# Tuning a minibinder against a Hamadaea STAS domain

The binder covers a mostly hydrophobic patch on a STAS domain-containing protein from Hamadaea, formed by two helices and neighbouring loops. Every structure and outcome here comes from computational prediction, and none has been measured.

Target sequence: MLTVEISGDAAVTRVALAGELDLDSKALLAQAVLEAPAKVVELDLAALTYCDSAGIGALVTAQREARDDGRALYLVNVGGMVQTILQVSGVLTELTRRA

Starting binder, 82 residues: SREERIEEIVRALLPLYEFFREKGEDEDEEKIRERISELLRKFGVDDEVAEELVDAFIEGFNKNYSRKELKKKLKKILRKSQ

Predicted structure:
């Protein structure tokens, strides 16, 4: 179960994720990023409680595709088990890089 | 509870197994061992049990365990720990 809330201003879209990011829910992330209007997208993970391998892949893919489209996408407020999973998988530093 | 603790540990390990398995040989074994050991230390797992879990995790790569097979082995190790 994942819920996604989009907010922000003309410069930065904030996409807030709550719940679990996995194979079943990753499409909601992809849709939210497509709908994000700004050149900068912040994925807010404060309420994200779990991320499996499909979720890790979805985050990496979202950042790569945003970069290919001339946009910046990075994570903010990463903590808890999700931070540990991303850190141990080796993707956390790149996913949190702001430019 | 003890069973909730086991589930929490397994839920953290399985995504990492699948992720590293998809990457193939991009990460060396020793680095993976260190990273998994650090995670287990955060969960308060005894060093001896942690070593068994790390060995099973790495054995999964060598023997190409499915997610389900690794899950079963990890839970067996955790349930046997005293």
């Amino acid at each position: 179960m994942l819920t996604v809330e989009i907010s922000g201003d003309a410069a930065v879209t904030r996409v807030a994720l709550a719940g679990e990011l996995d194979l079943d829910s990753k499409a909601l992330l992809a849709q939210a990023v497509l709908e994000a209007p700004a050149k900068v997208v912040e994925l807010d993970l404060a309420a994200l409680t779990y991320c499996d391998s499909a979720g890790i892949g979805a985050l990496v893919t979202a950042q790569r595709e945003a970069r290919d489209d001339g946009r910046a996408l990075y994570l903010v407020n990463v903590g808890g088990m999700v931070q540990t999973i991303l850190q141990v998988s080796g993707v956390l530093t790149e996913l949190t890089r702001r430019a | 509870s003890r069973e909730e603790r086991i589930e929490e540990i397994v839920r953290a390990l399985l995504p990492l197994y699948e992720f590293f398995r998809e990457k193939g040989e991009d990460e060396d074994e020793e680095k993976i061992r260190e990273r998994i050991s650090e995670l287990l230390r955060k969960f308060g797992v005894d060093d001896e049990v942690a070593e068994e879990l790390v060995d099973a995790f790495i054995e999964g790569f060598n023997k190409n365990y499915s997610r389900k097979e690794l899950k079963k082995k990890l839970k067996k190790i955790l349930r046997k720990s005293q």

One target helix presents M81, T84, I85, Q87, V88 and S89, and the other S53 and I56, with E20, Y50 and D52 on loops. The binder meets them with its first two helices. Each candidate is made from the best design so far, the incumbent, and compared with it.

## K42->R

Binder K42, on helix 2, grazes target T84 and Q87. The change seems not to matter for predicted binding, and the incumbent stays. Arginine packs against Q87 and hydrogen-bonds to it, but contacts shift elsewhere, and the loss of binder E18's bond to target S53 may offset the gain.

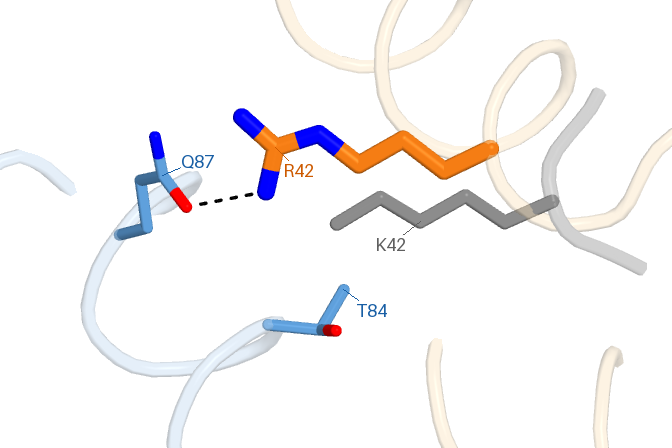
K42->R beside target T84 and Q87, with the old side chain gray, the new one orange and target residues blue. Each close-up shows one of several predicted models, with close polar atoms joined by dashes; a bond that most other predictions lack is treated as absent in the text.

## L16->F

Binder L16, on helix 1, rests on target I85, V88 and S89. Judged against the incumbent, predicted binding falls sharply. The candidate has no reliable docked arrangement, probably because the ring is too bulky to fit against the target helix.

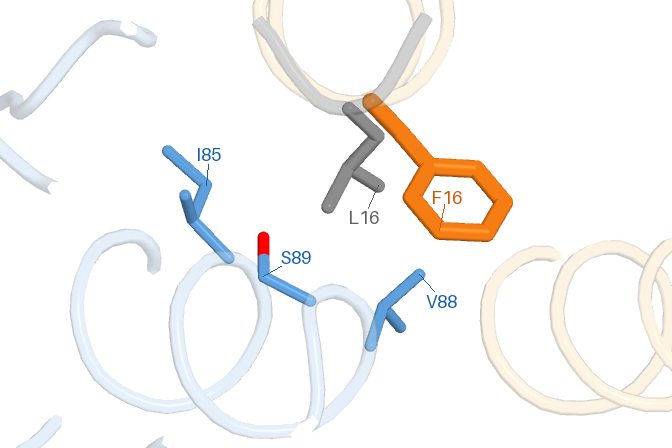
L16->F with target I85, V88 and S89.

## L14->V, F20->W and R67->K

Binder F20 lies against target V88 and S89, while binder L14 and R67 make no lasting contact. Predicted affinity is essentially unaltered, so none is kept. Tryptophan covers the same two residues, suggesting room for a larger ring, and the other two positions stay off the target.

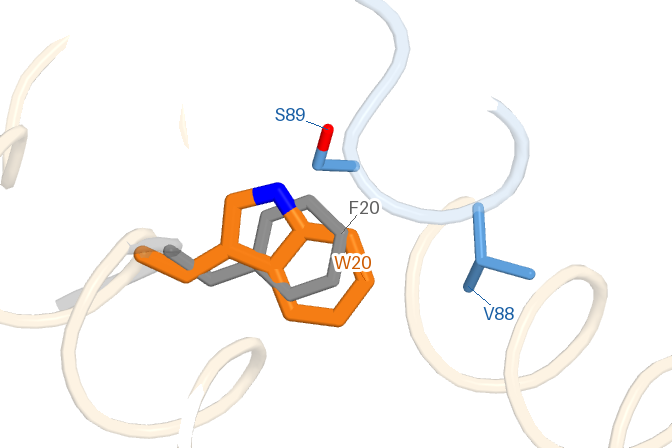
F20->W with target V88 and S89.

## L16->F and F19->Y

Binder L16 touches target I85, V88 and S89, and binder F19 touches I56, S89 and V91. The predicted effect on binding is strongly negative. No trustworthy pose emerges. Since L16->F does this alone, the result says little about tyrosine.

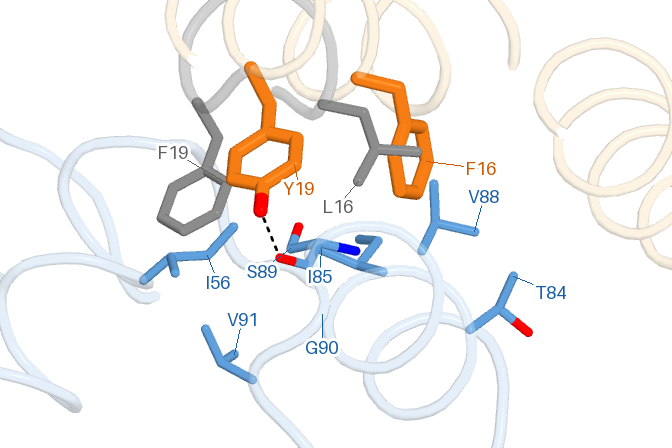
L16->F and F19->Y with target residues including I56, I85, V88, S89 and V91.

## P15->A, E18->G and K42->R

Binder P15 sits on target Y50 and D52, E18 hydrogen-bonds to target S53, and K42 brushes target T84 and Q87. The set seems to help predicted binding, and all three enter the incumbent.

A15 keeps proline's partners, and R42 packs on T84 and Q87, bonding to the latter. G18 hardly reaches S53, which bonds to binder E22 instead. Removing a proline may regularize helix 1, but no single change can take the credit.

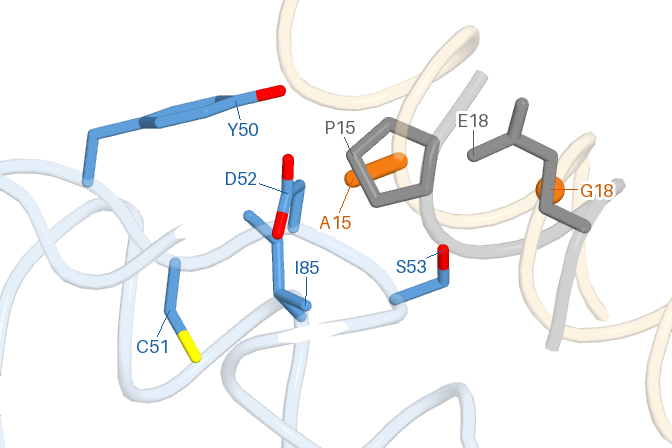
P15->A and E18->G with target Y50, C51, D52, S53 and I85.

## A12->S, A15->E and L16->F

Binder A12 contacts target M81 and I85, A15 contacts Y50 and D52, and L16 now contacts V88 and S89. Against the incumbent, modelled binding is greatly reduced. Again no dependable pose forms. Glutamate may repel target D52, but L16->F could explain the whole loss.

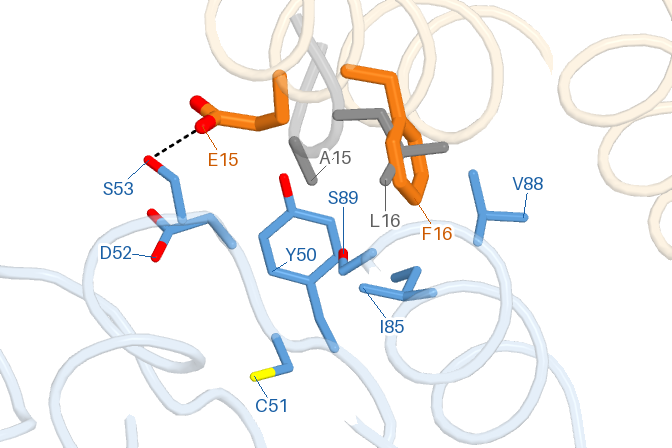
A15->E and L16->F with target residues including Y50, D52, I85, V88 and S89.

## L16->V

The incumbent's L16 leans on target V88 and S89. Predicted affinity improves, and valine is carried forward. V16 packs on I85 and V88, while binder A15 gains target I85 and binder F19 gains S53 and V91. A smaller side chain probably lets helix 1 seat better, consistent with phenylalanine's poor fit.

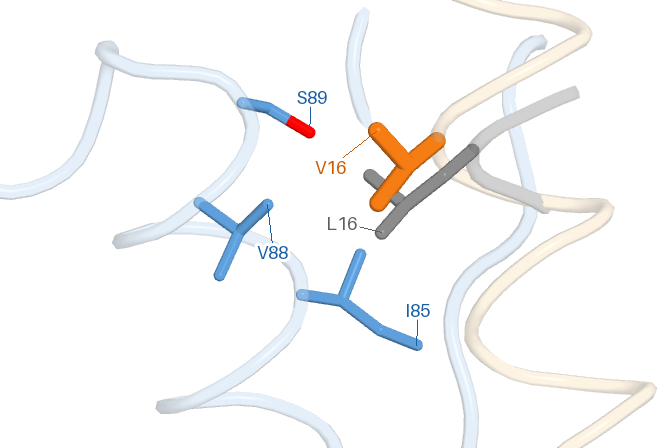
L16->V with target I85, V88 and S89.

## E38->N

Binder E38, on helix 2, only just reaches target Q87. The effect on computed binding is strongly negative, so glutamate stays. Asparagine makes no lasting contact, and binder R42 bonds to Q87. These contacts do not explain so large a drop.

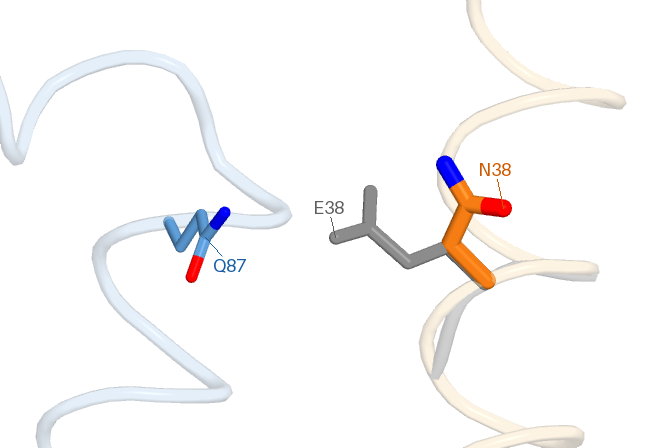
E38->N with target Q87.

## F19->Y and F20->W

Binder F19 spans target S53, I56, S89 and V91, and binder F20 touches S89. The pair seems to help predicted binding, and both are kept. Y19 retains those partners, while W20 packs on S89 and hydrogen-bonds to its backbone. The indole NH, which phenylalanine lacks, may contribute, but the earlier candidate with W20 was neutral and neither change is tested alone.

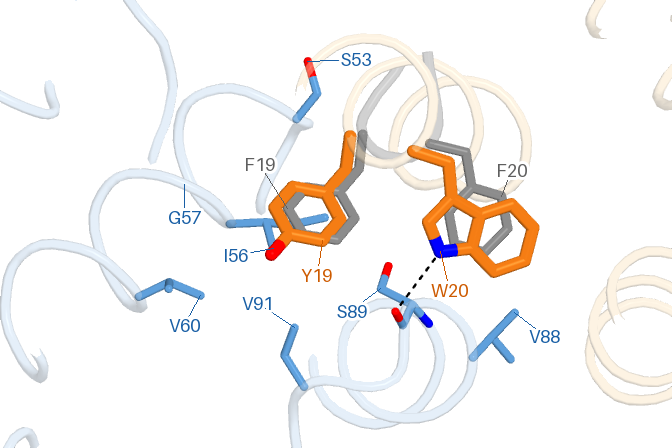
F19->Y and F20->W with target residues including S53, I56, V88, S89 and V91.

## E8->R and I36->L

Binder E8 packs against target M81, and binder I36 skims target V88. Relative to the incumbent, predicted binding drops steeply. R8 still meets M81, L36 loses contact, and binder R42 leaves target T84. Either the charge reversal or altered helix 2 packing could be responsible.

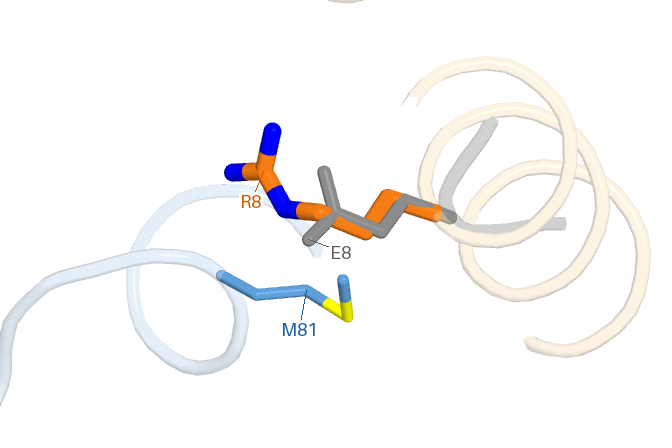
E8->R with target M81.

## W20->H

Binder W20 packs on target S89 and bonds to its backbone. Predicted affinity is severely compromised. Histidine keeps both interactions, although binder R35 loses its bond to the backbone of target V88 and R42 leaves T84. The bond to S89 is apparently not enough, and a large hydrophobic ring may matter more.

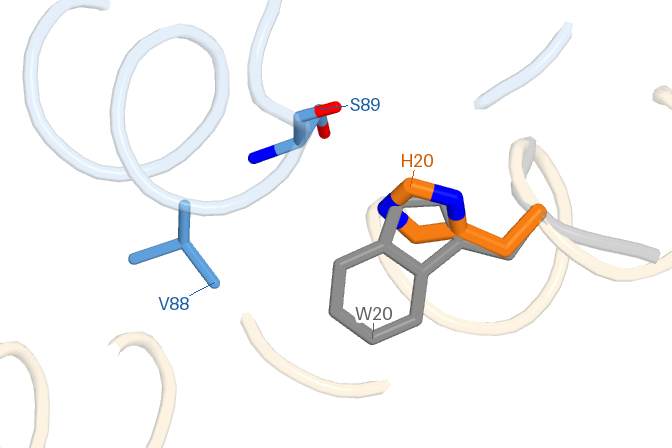
W20->H with target V88 and S89.

## E8->D

Binder E8, near the start of helix 1, rests against target M81. The predicted effect on binding is positive, and D8 joins the incumbent. Aspartate touches the same methionine and no other contact changes, so the contacts leave the gain unexplained. A shorter acid may simply fit this edge better.

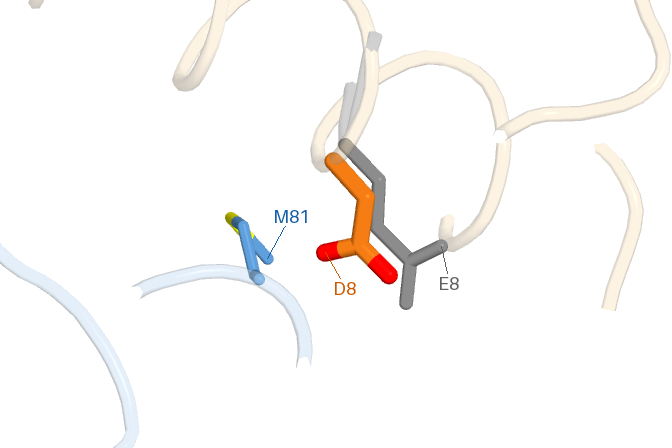
E8->D with target M81.

## R11->W and R35->A

Binder R11 forms a salt bridge with target E20, packs on Y50 and makes a backbone hydrogen bond with it. Binder R35 bonds to the backbone of target Q87 and packs on V88. The pair seems to hurt predicted binding and is dropped.

W11 covers target Y50, M81 and I85 and bonds to the C51 backbone, but A35 scarcely reaches V88, and binder L39 and R42 leave target T84. The new packing probably cannot replace the arginines' polar interactions.

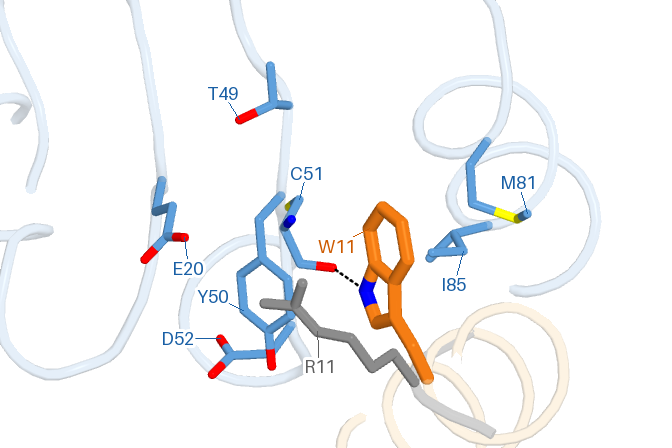
R11->W with target residues including E20, Y50, C51, M81 and I85.

## A12->I, W20->N and R35->L

Binder A12 lies on target M81 and I85. Binder W20 and R35 both pack on target V88, bonding to the backbones of S89 and Q87 respectively. Compared with the incumbent, expected binding is much reduced. I12 keeps alanine's partners, but N20 loses the target and L35 only grazes V88. Stripping both bonds and the packing around V88 is a plausible cause.

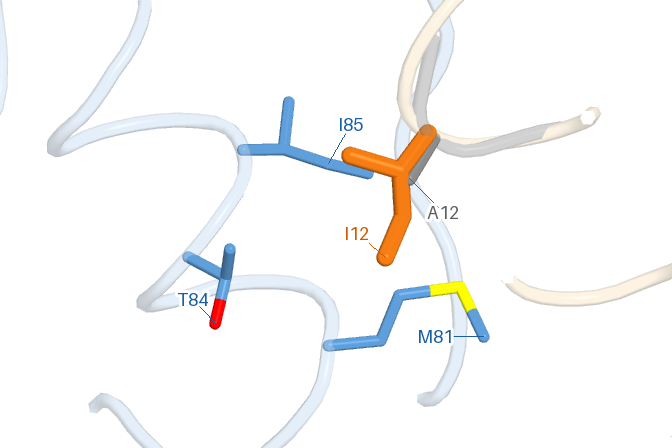
A12->I with target M81, T84 and I85.

## R35->E, I36->P and L39->E

On binder helix 2, R35 holds target Q87 and V88, I36 brushes V88, and L39 packs on T84 and V88. Predicted affinity is heavily compromised. E35 only skims the surface, P36 meets V88, E39 meets Q87 and V88, and binder R42 loses its packing on T84 and bond to Q87. Proline may distort the helix, and glutamates are likely poor partners for valine and backbone carbonyls.

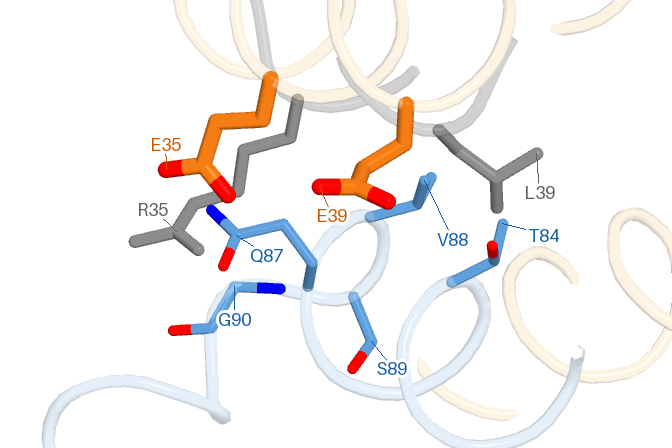
L39->E and R35->E with target T84, Q87, V88, S89 and G90, the old binder laid onto the new pose.

## Y19->W and W20->V

Binder Y19 contacts target S53, I56, S89 and V91, while W20 covers V88 and S89 and bonds to the S89 backbone. The modelled effect on binding is negative. W19 takes over that bond and trades S53 for G57, but V20 loses contact and binder R42 loses its bond to target Q87. Moving the indole apparently does not make up for the missing ring at 20.

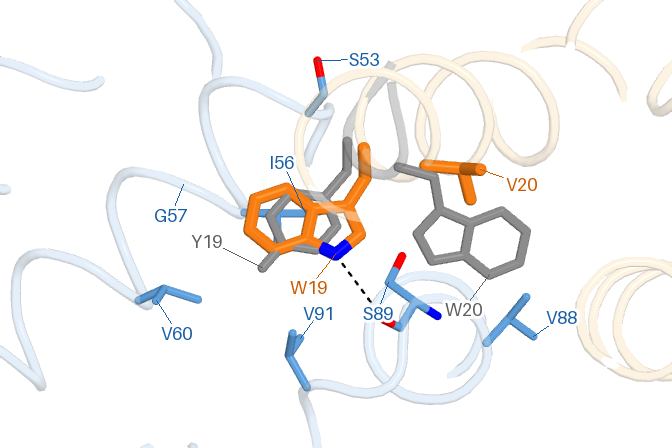
Y19->W and W20->V with target residues including S53, I56, G57, V88, S89 and V91.

## N64->D

Binder N64 sits in a loop with no lasting target contact. The change seems to make little difference to predicted binding, and the incumbent stays. Aspartate also remains clear of the target, which probably explains the result.

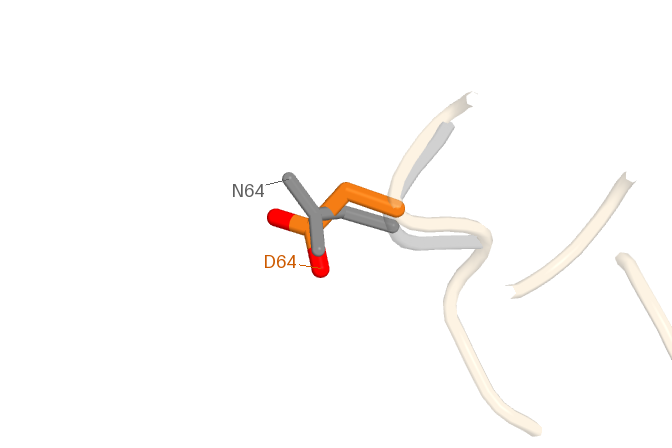
N64->D, with no target residue close enough to be drawn.

## The best design

The best design carries E8->D, P15->A, L16->V, E18->G, F19->Y, F20->W and K42->R. It has a confidently modelled interface and is predicted to bind far better than the start.

Final sequence: SREERIEDIVRALLAVYGYWREKGEDEDEEKIRERISELLRRFGVDDEVAEELVDAFIEGFNKNYSRKELKKKLKKILRKSQ

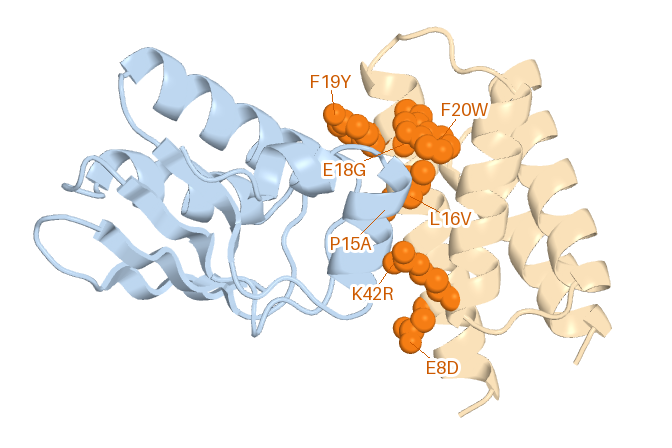
The whole final complex, with the target pale blue, the binder pale orange and side chains that differ from the start as orange spheres.

## What this target wants

On binder helix 1, the predictions favor compact side chains against the target helix: valine at 16 on V88, with alanines at 12 and 15 near I85. Large aromatics follow, with tyrosine at 19 over target I56 and V91, and tryptophan at 20 over V88 and the S89 backbone. At the edge, the favored design has aspartate at 8 beside target M81 and arginine at 11 paired with target E20.

On helix 2, it keeps a hydrophobic leucine at 39 on target T84 and V88, flanked by arginines at 35 and 42 that bond to Q87. Glutamate at 38 is preferred to asparagine for unclear reasons.

Single changes argue against phenylalanine at 16 and histidine at 20. Combined changes suggest, less firmly, avoiding small side chains at 20, removal of the arginines at 11 and 35, and proline or new acids on the contact face of helix 2.